The site on bacterial aminoacyl carrier protein 1 posed a problem of mixed chemistry. Nonpolar side chains lay among acidic and basic ones, spread over helices and an adjoining loop, so an antibody Fv had to cover greasy surface without stranding a charge or an unpaired backbone group. All structures and binding outcomes described here came from computation, and none was measured in an experiment.

Target sequence: MTPETRITAVVVRQLKERSITRAIGPGDDLREAGLSSMDMLNLVLAIEAEFDLTIPESGITPANFRCIAAISDLVGALLERT

Starting Fv: VH: QVQLQESGPGLVKPSETLSLTCTVSGGSISSSGYLWGWIRQPPGKGLEWIGSIYATGNYDYNPSLKSRVTISVDTSKNQFSLKMNSMTAADTAVYYCARIEKIVSPSTGEVRSLSVDYWGQGTLVTVSS VL: QSALTQPPSVSGAPGQRVAISCTGSSAYIGPDSYVHWYQQLPRTAPKLLIYGNSNRPSGVPDRFSGSQSGTSASLVITGLQPEDEADYFCQSTNSSTDDVVFGTGTKVTVL

In silico complex, binder last:
């Protein structure tokens, strides 16, 4: 499975837990899709757990976690460094 | 901003092969969640999807065109291309390159659909003797 | 015969409401698929207007709305403006083959 596919699954699980049913594209803003600030923090933790990695504090930014594509780019870059 | 620009000849003789290239700028052809496609529109008619390709090389073609179509990707040049063999007058159309996004349903977690979020400006290809 | 059928044309006066239907079989429009809509202004490339049945991309006015029910989808334009005069296409993906299919297109005329 690609990192993008795994990240999508984590994001979709969070959306489903919030009963969010709208269609989601890779560039869709997750806050506008209905995730709260607390949901975004939980998403960071879920991504770290999924990939068994620690995201540097400098990488935890609104831009990097705005959408599935941005998270995928961040995680992809982190995985290449290990 | 992602931008797409078609390039290639505007005139093709009958029975010859069309060759078009799309240059992607303002973003990477390898960006996650996207496919790269070709769509055409005969003058005064509707839109017809030709095919799509992932940066990894996986592809899907319109069954009605499949035997004549090859789409390829060159990640080092940030480009993808279309070759279409055995051109006829019926293939005269505006050809668009496109970025295609995977649309996911949260209720199932599956990719349920594809949409086109960026279109090139289009290039007219005329098939004439 | 096209997999997705639209009326050839619809018209309305400025300020009015118009609706464009898109009908197909369950392989193309149904609970397990999404319909997208494109606006094509004269002599220009199409532009994504609605995706995922009802989502508007950034920059698309809220007078454009989409919906889906059964094997039919609808694009509604309220407060019709002269600049809305264009061709509109629906589009879906075959649920079993991932083939991309466009509707027959609808010309909107502003009277």
């Amino acid at each position: 499975m690609t990192p993008e596919t795994r990240i999508t699954a984590v994001v979709v699980r969070q959306l489903k837990e919030r009963s969010i049913t709208r269609a989601i594209g890779p560039g869709d803003d997750l806050r506008e899709a209905g995730l709260s600030s607390m949901d975004m923090l939980n998403l960071v933790l879920a991504i770290e757990a999924e990939f068994d990695l620690t995201i540097p504090e400098s990488g935890i930014t609104p831009a990097n976690f705005r959408c599935i594509a941005a998270i995928s780019d961040l995680v992809g870059a982190l995985l290449e460094r290990t | 901003q992602v931008q797409l620009q078609e390039s290639g000849p505007g005139l093709v003789k009958p029975s010859e092969t069309l060759s078009l290239t799309c240059t992607v700028s303002g973003g990477s052809i390898s960006s996650s969640g996207y496919l790269w496609g070709w769509i055409r529109q005969p003058p005064g008619k509707g839109l017809e999807w030709i095919g799509s390709i992932y940066a990894t090389g996986n592809y899907d073609y319109n069954p009605s065109l499949k035997s004549r179509v090859t789409i390829s990707v060159d990640t080092s040049k940030n480009q993808f291309s279309l070759k279409m063999n055995s051109m006829t007058a019926a293939d005269t159309a505006v050809y668009y390159c496109a970025r295609i996004e995977k649309i996911v349903s949260p209720s199932t977690g599956e990719v349920r659909s594809l949409s086109v979020d960026y279109w090139g400006q289009g290039t007219l290809v005329t098939v004439s003797s | 015969q096209s997999a997705l059928t639209q009326p050839p044309s619809v018209s309305g006066a400025p300020g009015q409401r118009v609706a464009i239907s898109c009908t197909g079989s369950s392989a193309y429009i149904g609970p397990d698929s999404y319909v997208h809509w494109y606006q094509q202004l004269p002599r220009t490339a199409p532009k994504l207007l609605i995706y995922g049945n009802s989502n508007r991309p950034s920059g698309v006015p809220d007078r454009f709305s989409g919906s889906q029910s059964g094997t039919s989808a609808s694009l509604v334009i309220t407060g019709l403006q002269p600049e809305d005069e264009a061709d509109y296409f629906c589009q879906s993906t075959n649920s079993s083959t991932d083939d991309v299919v466009f509707g027959t297109g609808t010309k909107v005329t502003v009277l």

Numbering runs sequentially along each chain and follows no antibody scheme. Binder residues are marked VH or VL.

In the starting model, CDR-H3 made much of the interface. VH K102 formed a salt bridge with target E4, VH V104 touched target T8 and paired backbone to backbone with I24, and VH P106 lay against target L15, T21 and R22. VH I103 and VL Y34 met target A23, whose backbone was hydrogen-bonded to VL N55. VL Y51, a framework residue, hydrogen-bonded to target R22 and D28. This design served as the current lead when the substitutions began.

The first candidate combined VH I103M with VH P106D, and computed binding went down sharply. The model could not place it reliably on the target, so there were no new contacts to compare. An aspartate beside target L15 may have been costly to strip of water, but the methionine could also have contributed.

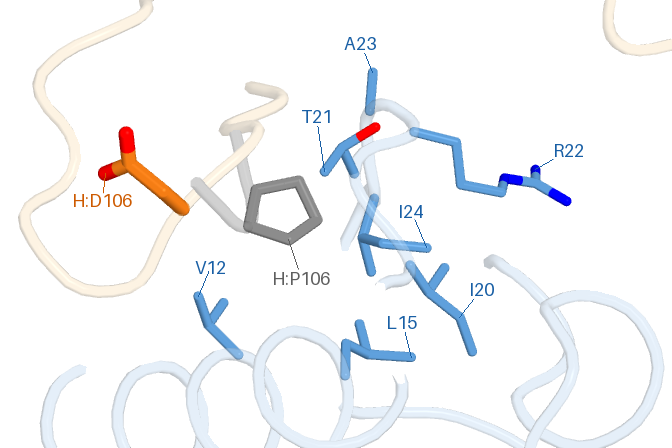
VH P106D is shown near target L15, T21 and R22, with the old side chain gray, the new one orange and the target's residues blue. In every panel, a dashed line is a polar contact in that particular model; the description keeps to bonds found in a majority of the models.

VH P106V alone gave a far better predicted binder. Valine kept the proline's contacts with target L15 and T21, gave up R22, and reached K16 and I24. A compact, branched hydrocarbon appeared to suit this largely nonpolar patch, and removing the proline ring may also have let the loop settle differently. This candidate became the current lead.

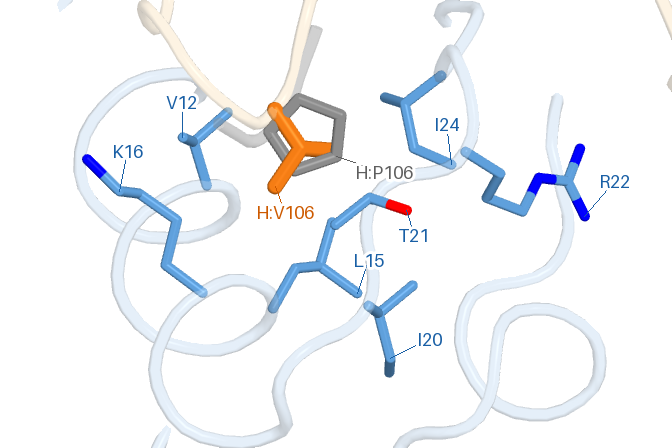
VH P106V is shown among target L15, K16, T21, R22 and I24.

With VH G109A and VL Y51S, predicted binding was greatly reduced. VH position 109 only grazed target V12, whether glycine or alanine. The tyrosine had hydrogen-bonded to target R22 and D28 and rested against D28, while serine held no lasting contact. Its short reach was the likelier cause, although replacing a loop glycine could have carried its own cost.

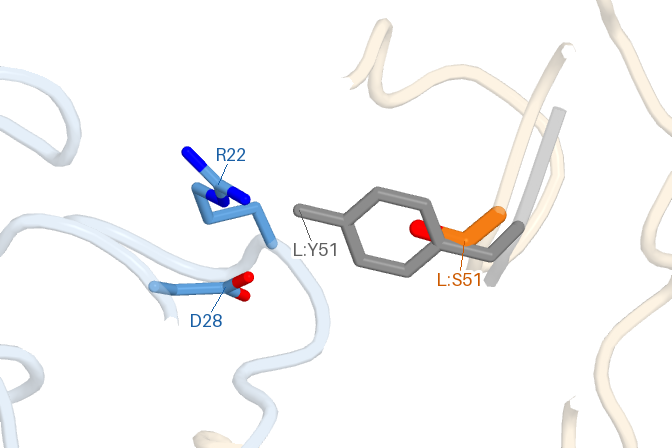
VL Y51S is shown beside target R22 and D28.

Pairing VH S31N with VH V104L produced a much poorer predicted binder. The asparagine, like the serine, scarcely reached target D73. Leucine preserved the backbone bond to target I24 and leaned on that residue, but lost valine's contact with T8, and VH S32 came away from target E4. The longer side chain may have fitted less well against the helix bearing E4 and T8.

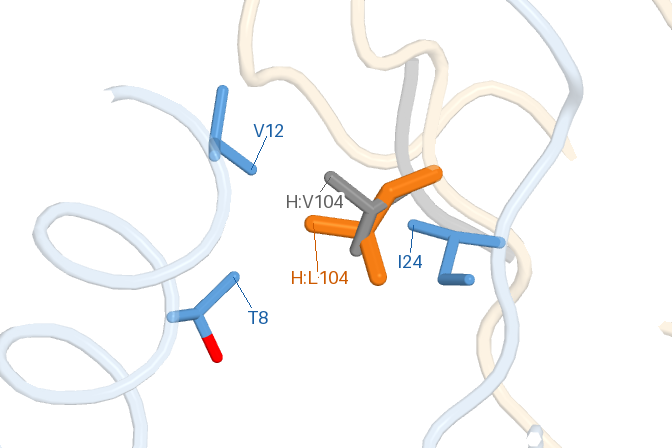
VH V104L is shown with target T8, V12 and I24.

VH Y34Q together with VL Y51W sent computed binding steeply down. Both substitutions replaced tyrosines that touched the target, at P26 and at R22 and D28 respectively. No dependable bound arrangement emerged, leaving it unclear whether the lost ring in VH or the bulkier ring in VL mattered more.

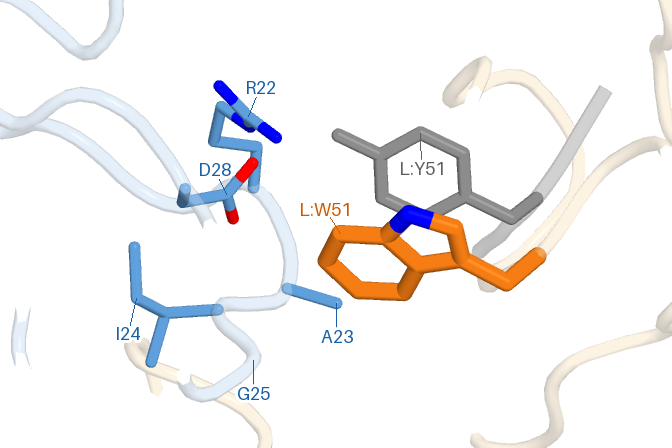
VL Y51W is shown alongside target R22, A23, G25 and D28.

The candidate carrying VH S32D and VH I103R was also a far poorer predicted binder. The aspartate hydrogen-bonded to target T2 and T5 and, through backbone, to E4, but it sat close to E4's negative charge. The arginine, replacing an isoleucine that now only skimmed the target loop, lay along that loop and formed a salt bridge with target D28, yet approached the positive R22.

Elsewhere, VH S31 and VH E101 gained hydrogen bonds, though the glutamate drew near the acidic target D28. VH V104 left target T8, VH V106 left T21, and VL Y51 lost its bond to R22. Repulsion and disturbed packing plausibly outweighed the new polar links.

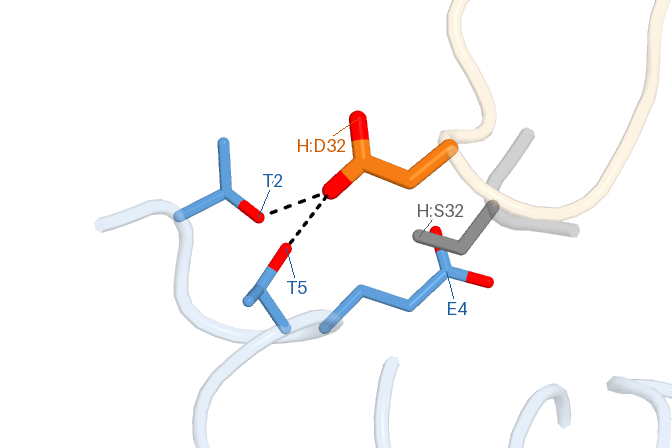
VH S32D is shown near target T2, E4 and T5, with the old binder laid onto the new pose.

Predicted binding was heavily reduced by VL G52P on its own. Proline pressed against target A23, which glycine had only brushed, but VL N55 lost its hydrogen bond to the A23 backbone. Proline restricts backbone angles that glycine allows, so it may have distorted CDR-L2.

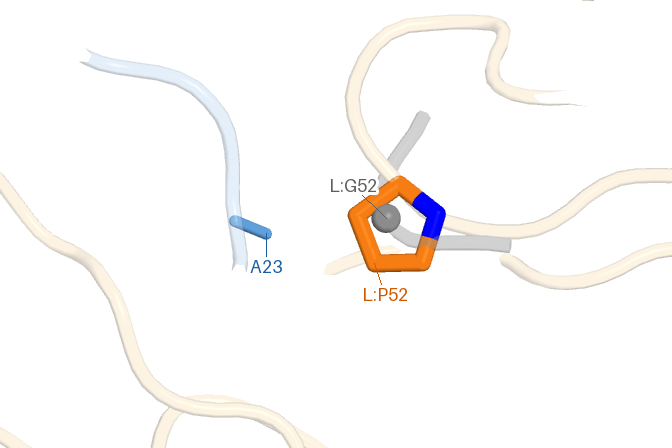
VL G52P is shown next to target A23.

When VH V106W was combined with VL Y51G, computed binding went down a long way. The model found no trustworthy placement for this Fv. Tryptophan may have been too large for valine's space between target L15 and I24, while glycine removed the side chain that had met R22 and D28. Either might have been enough.

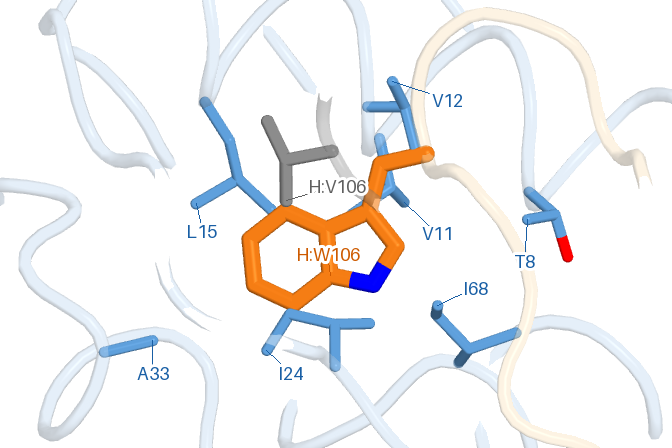
VH V106W is shown near target V12, L15 and I24, with the variant laid onto the earlier design's pose.

VH V106L with VL N55D made a much poorer predicted binder. Leucine spread onto target V12, I20 and R22 but left K16, and VH S107 lost its backbone hydrogen bond to K16. The aspartate traded asparagine's bond to the target A23 backbone for a salt bridge with R22. The broader contact and new charge pair may have come at the price of displacing the CDR-H3 tip.

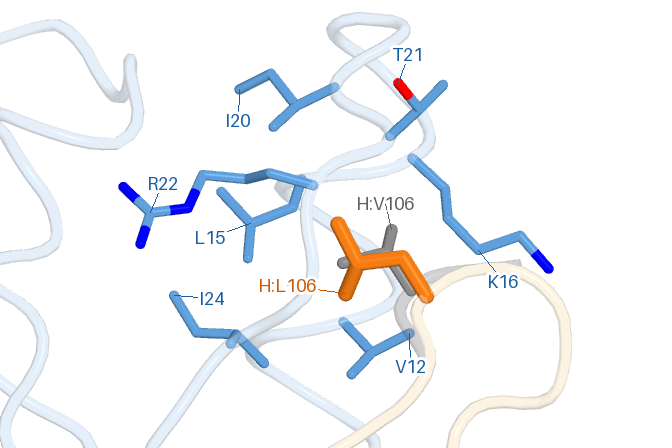
VH V106L is shown among target V12, L15, K16, I20, R22 and I24.

For VH S32R plus VH V106I, predicted binding was again greatly reduced. The arginine touched target S72, whereas serine had touched E4. Isoleucine retained target L15, K16 and I24 but exchanged T21 for I20 and R22. These modest shifts did not explain so large a drop, or show which substitution caused it.

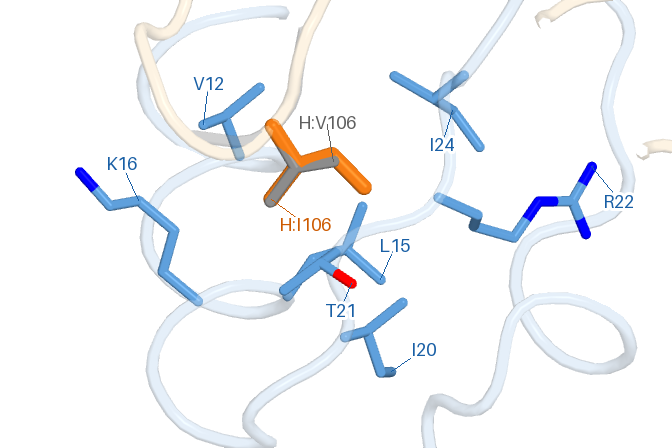
VH V106I is shown with target L15, K16, I20, T21, R22 and I24.

Computed binding went down with VL N55G alone. Asparagine had rested against target R22 and hydrogen-bonded to the A23 backbone, and glycine maintained neither contact. The position seemed to benefit from a side chain that reached the target loop.

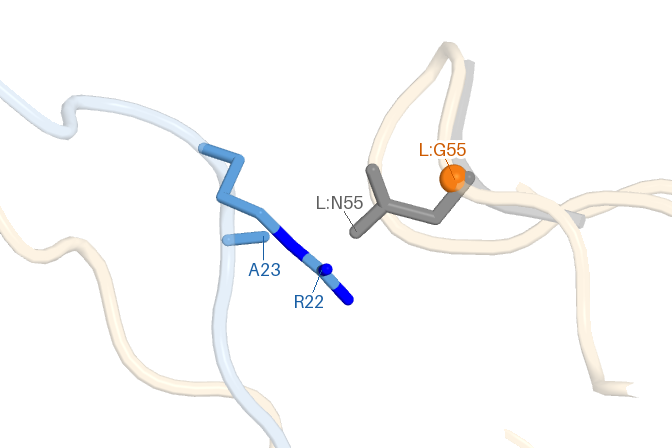
VL N55G is shown opposite target R22 and A23.

VH S107E and VL N55L together improved predicted binding. The glutamate kept serine's backbone hydrogen bond to target K16 and added a contact with T21, though that contact did not persist in later models. Leucine gave up the hydrogen bond to target A23 and instead lay against both R22 and A23. Nonpolar contact may have compensated for that bond, but neither substitution was tested alone. Both were carried forward in the current lead.

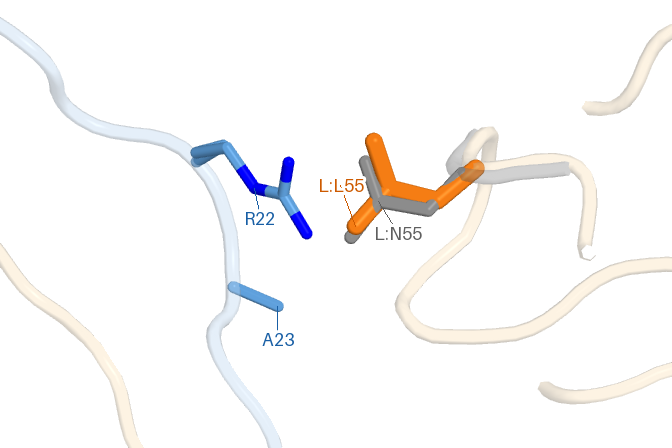
VL N55L is shown beside target R22 and A23.

Adding VH S31R and VH E101M yielded a better predicted binder. Where serine had hardly reached target D73, arginine formed a salt bridge with it and rested on A69. Methionine kept glutamate's contact with target P26 while removing a charge beside that nonpolar ring. Both changes made chemical sense, and their shares of the gain could not be separated. This candidate took over as the current lead.

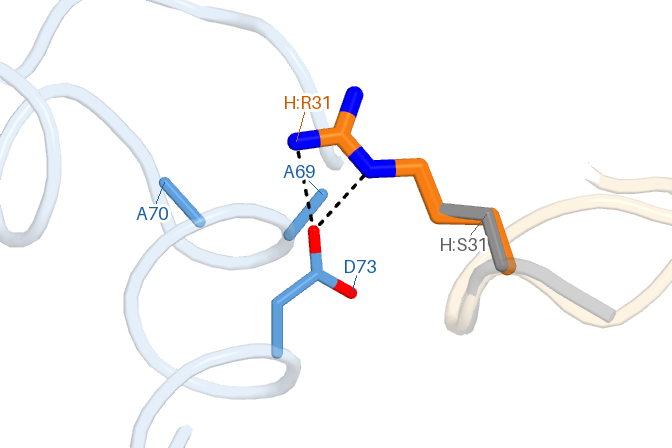
VH S31R is shown with target A69, A70 and D73.

With VH E107F and VL Y34V, computed binding went down markedly. Phenylalanine preserved the backbone bond to target K16 but added no contact. Valine failed to hold the tyrosine's contact with target A23, and VL L55 lost A23 as well. VH S32 gained hydrogen bonds to target D73, which apparently did not make up for the loosened hold on the loop.

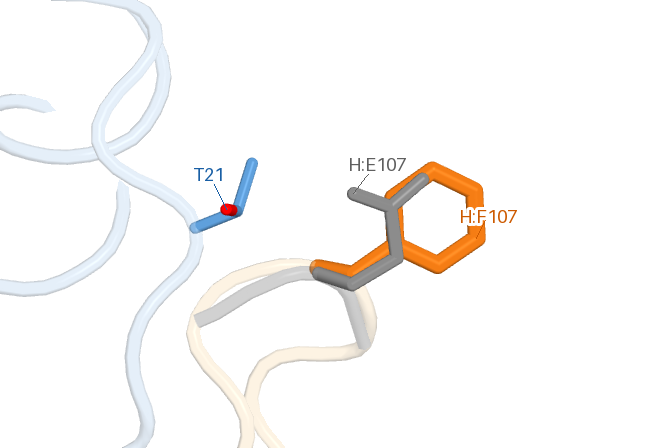
VH E107F is shown near target T21.

The single substitution VL Y51N gave a far poorer predicted binder. In the current lead, the tyrosine both hydrogen-bonded to target D28 and lay against it, and asparagine kept only the bond. The Fv shifted, with VH R31 gaining a salt bridge to target E4 and a bond to the A69 backbone, while VH S32 and VH K102 lost E4 and VH V104 lost T8. The ring probably helped to set the orientation of the whole binder.

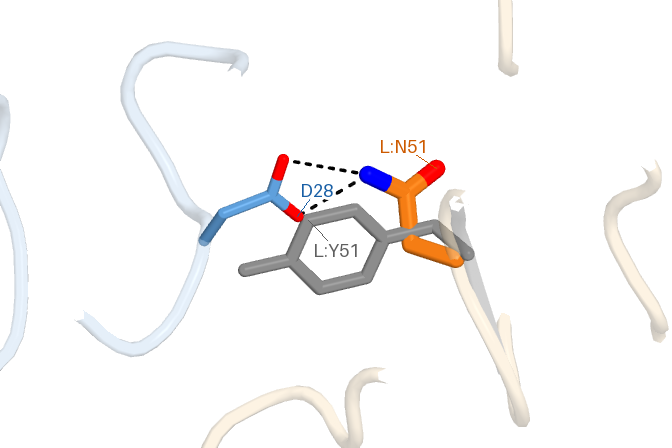
VL Y51N is shown beside target D28, with the old binder laid onto the new pose.

VL Y51R reduced predicted binding. Arginine formed a salt bridge with target D28 and a hydrogen bond to the A23 backbone, but lacked the ring's packing and brought a positive charge close to R22. VH R31 picked up target A70 and VH S32 moved from E4 to D73, while VL L55 lost A23. Satisfying one charge while crowding its opposite neighbour seemed a poor exchange for tyrosine.

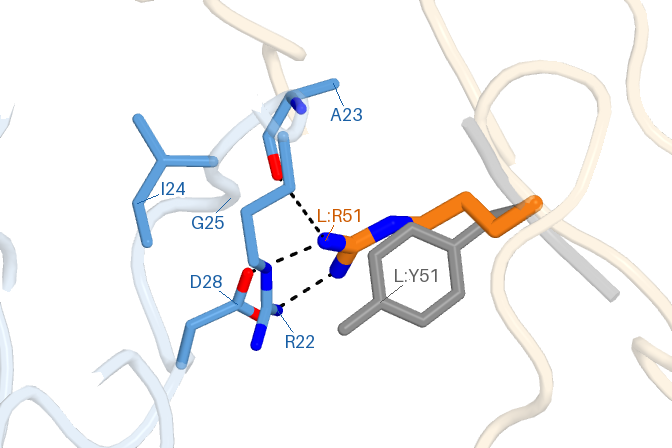
VL Y51R is shown with target R22, A23 and D28.

The best design overall carried VH S31R, E101M, P106V and S107E with VL N55L. It was a far better predicted binder than the starting Fv, and its interface was modelled with confidence.

Final Fv: VH: QVQLQESGPGLVKPSETLSLTCTVSGGSISRSGYLWGWIRQPPGKGLEWIGSIYATGNYDYNPSLKSRVTISVDTSKNQFSLKMNSMTAADTAVYYCARIMKIVSVETGEVRSLSVDYWGQGTLVTVSS VL: QSALTQPPSVSGAPGQRVAISCTGSSAYIGPDSYVHWYQQLPRTAPKLLIYGNSLRPSGVPDRFSGSQSGTSASLVITGLQPEDEADYFCQSTNSSTDDVVFGTGTKVTVL

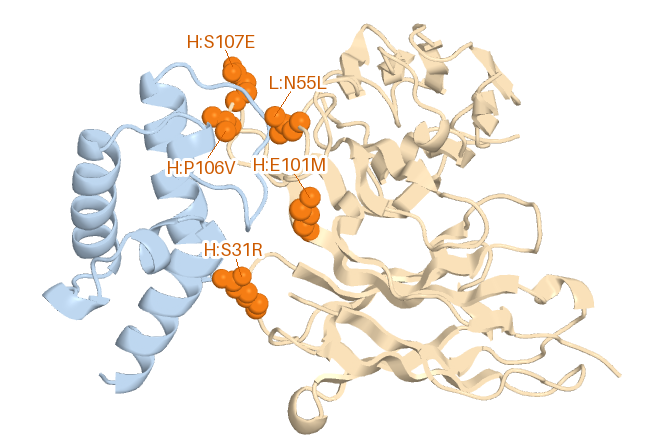
The whole final complex is shown with the target pale blue, the binder pale orange and the side chains that differ from the start as orange spheres.

For this target, the predictions favored a compact nonpolar CDR-H3 core, with valine at VH 106 against target L15, K16, T21 and I24, and valine at VH 104 against T8 and I24. Backbone hydrogen bonds from VH 104 to target I24 and from VH 107 to K16 accompanied that packing. Along the target loop, they favored tyrosine at VL 51 against D28 and glycine at VL 52. The best design also covered target R22 and A23 with VL L55, A23 with VL Y34, and P26 with VH Y34 and VH M101. Its basic side chains, VH R31 and VH K102, met the acidic target D73 and E4.

The predictions argued against replacing the VL 51 tyrosine, putting proline at VL 52, or removing the side chain at VL 55. On the weaker evidence of paired substitutions, they also disfavored enlarging VH 104 or VH 106, putting an acid at VH 106, and placing like charges beside target E4 or R22. New salt bridges accompanied improved predicted binding only when the existing nonpolar contacts and backbone bonds stayed in place.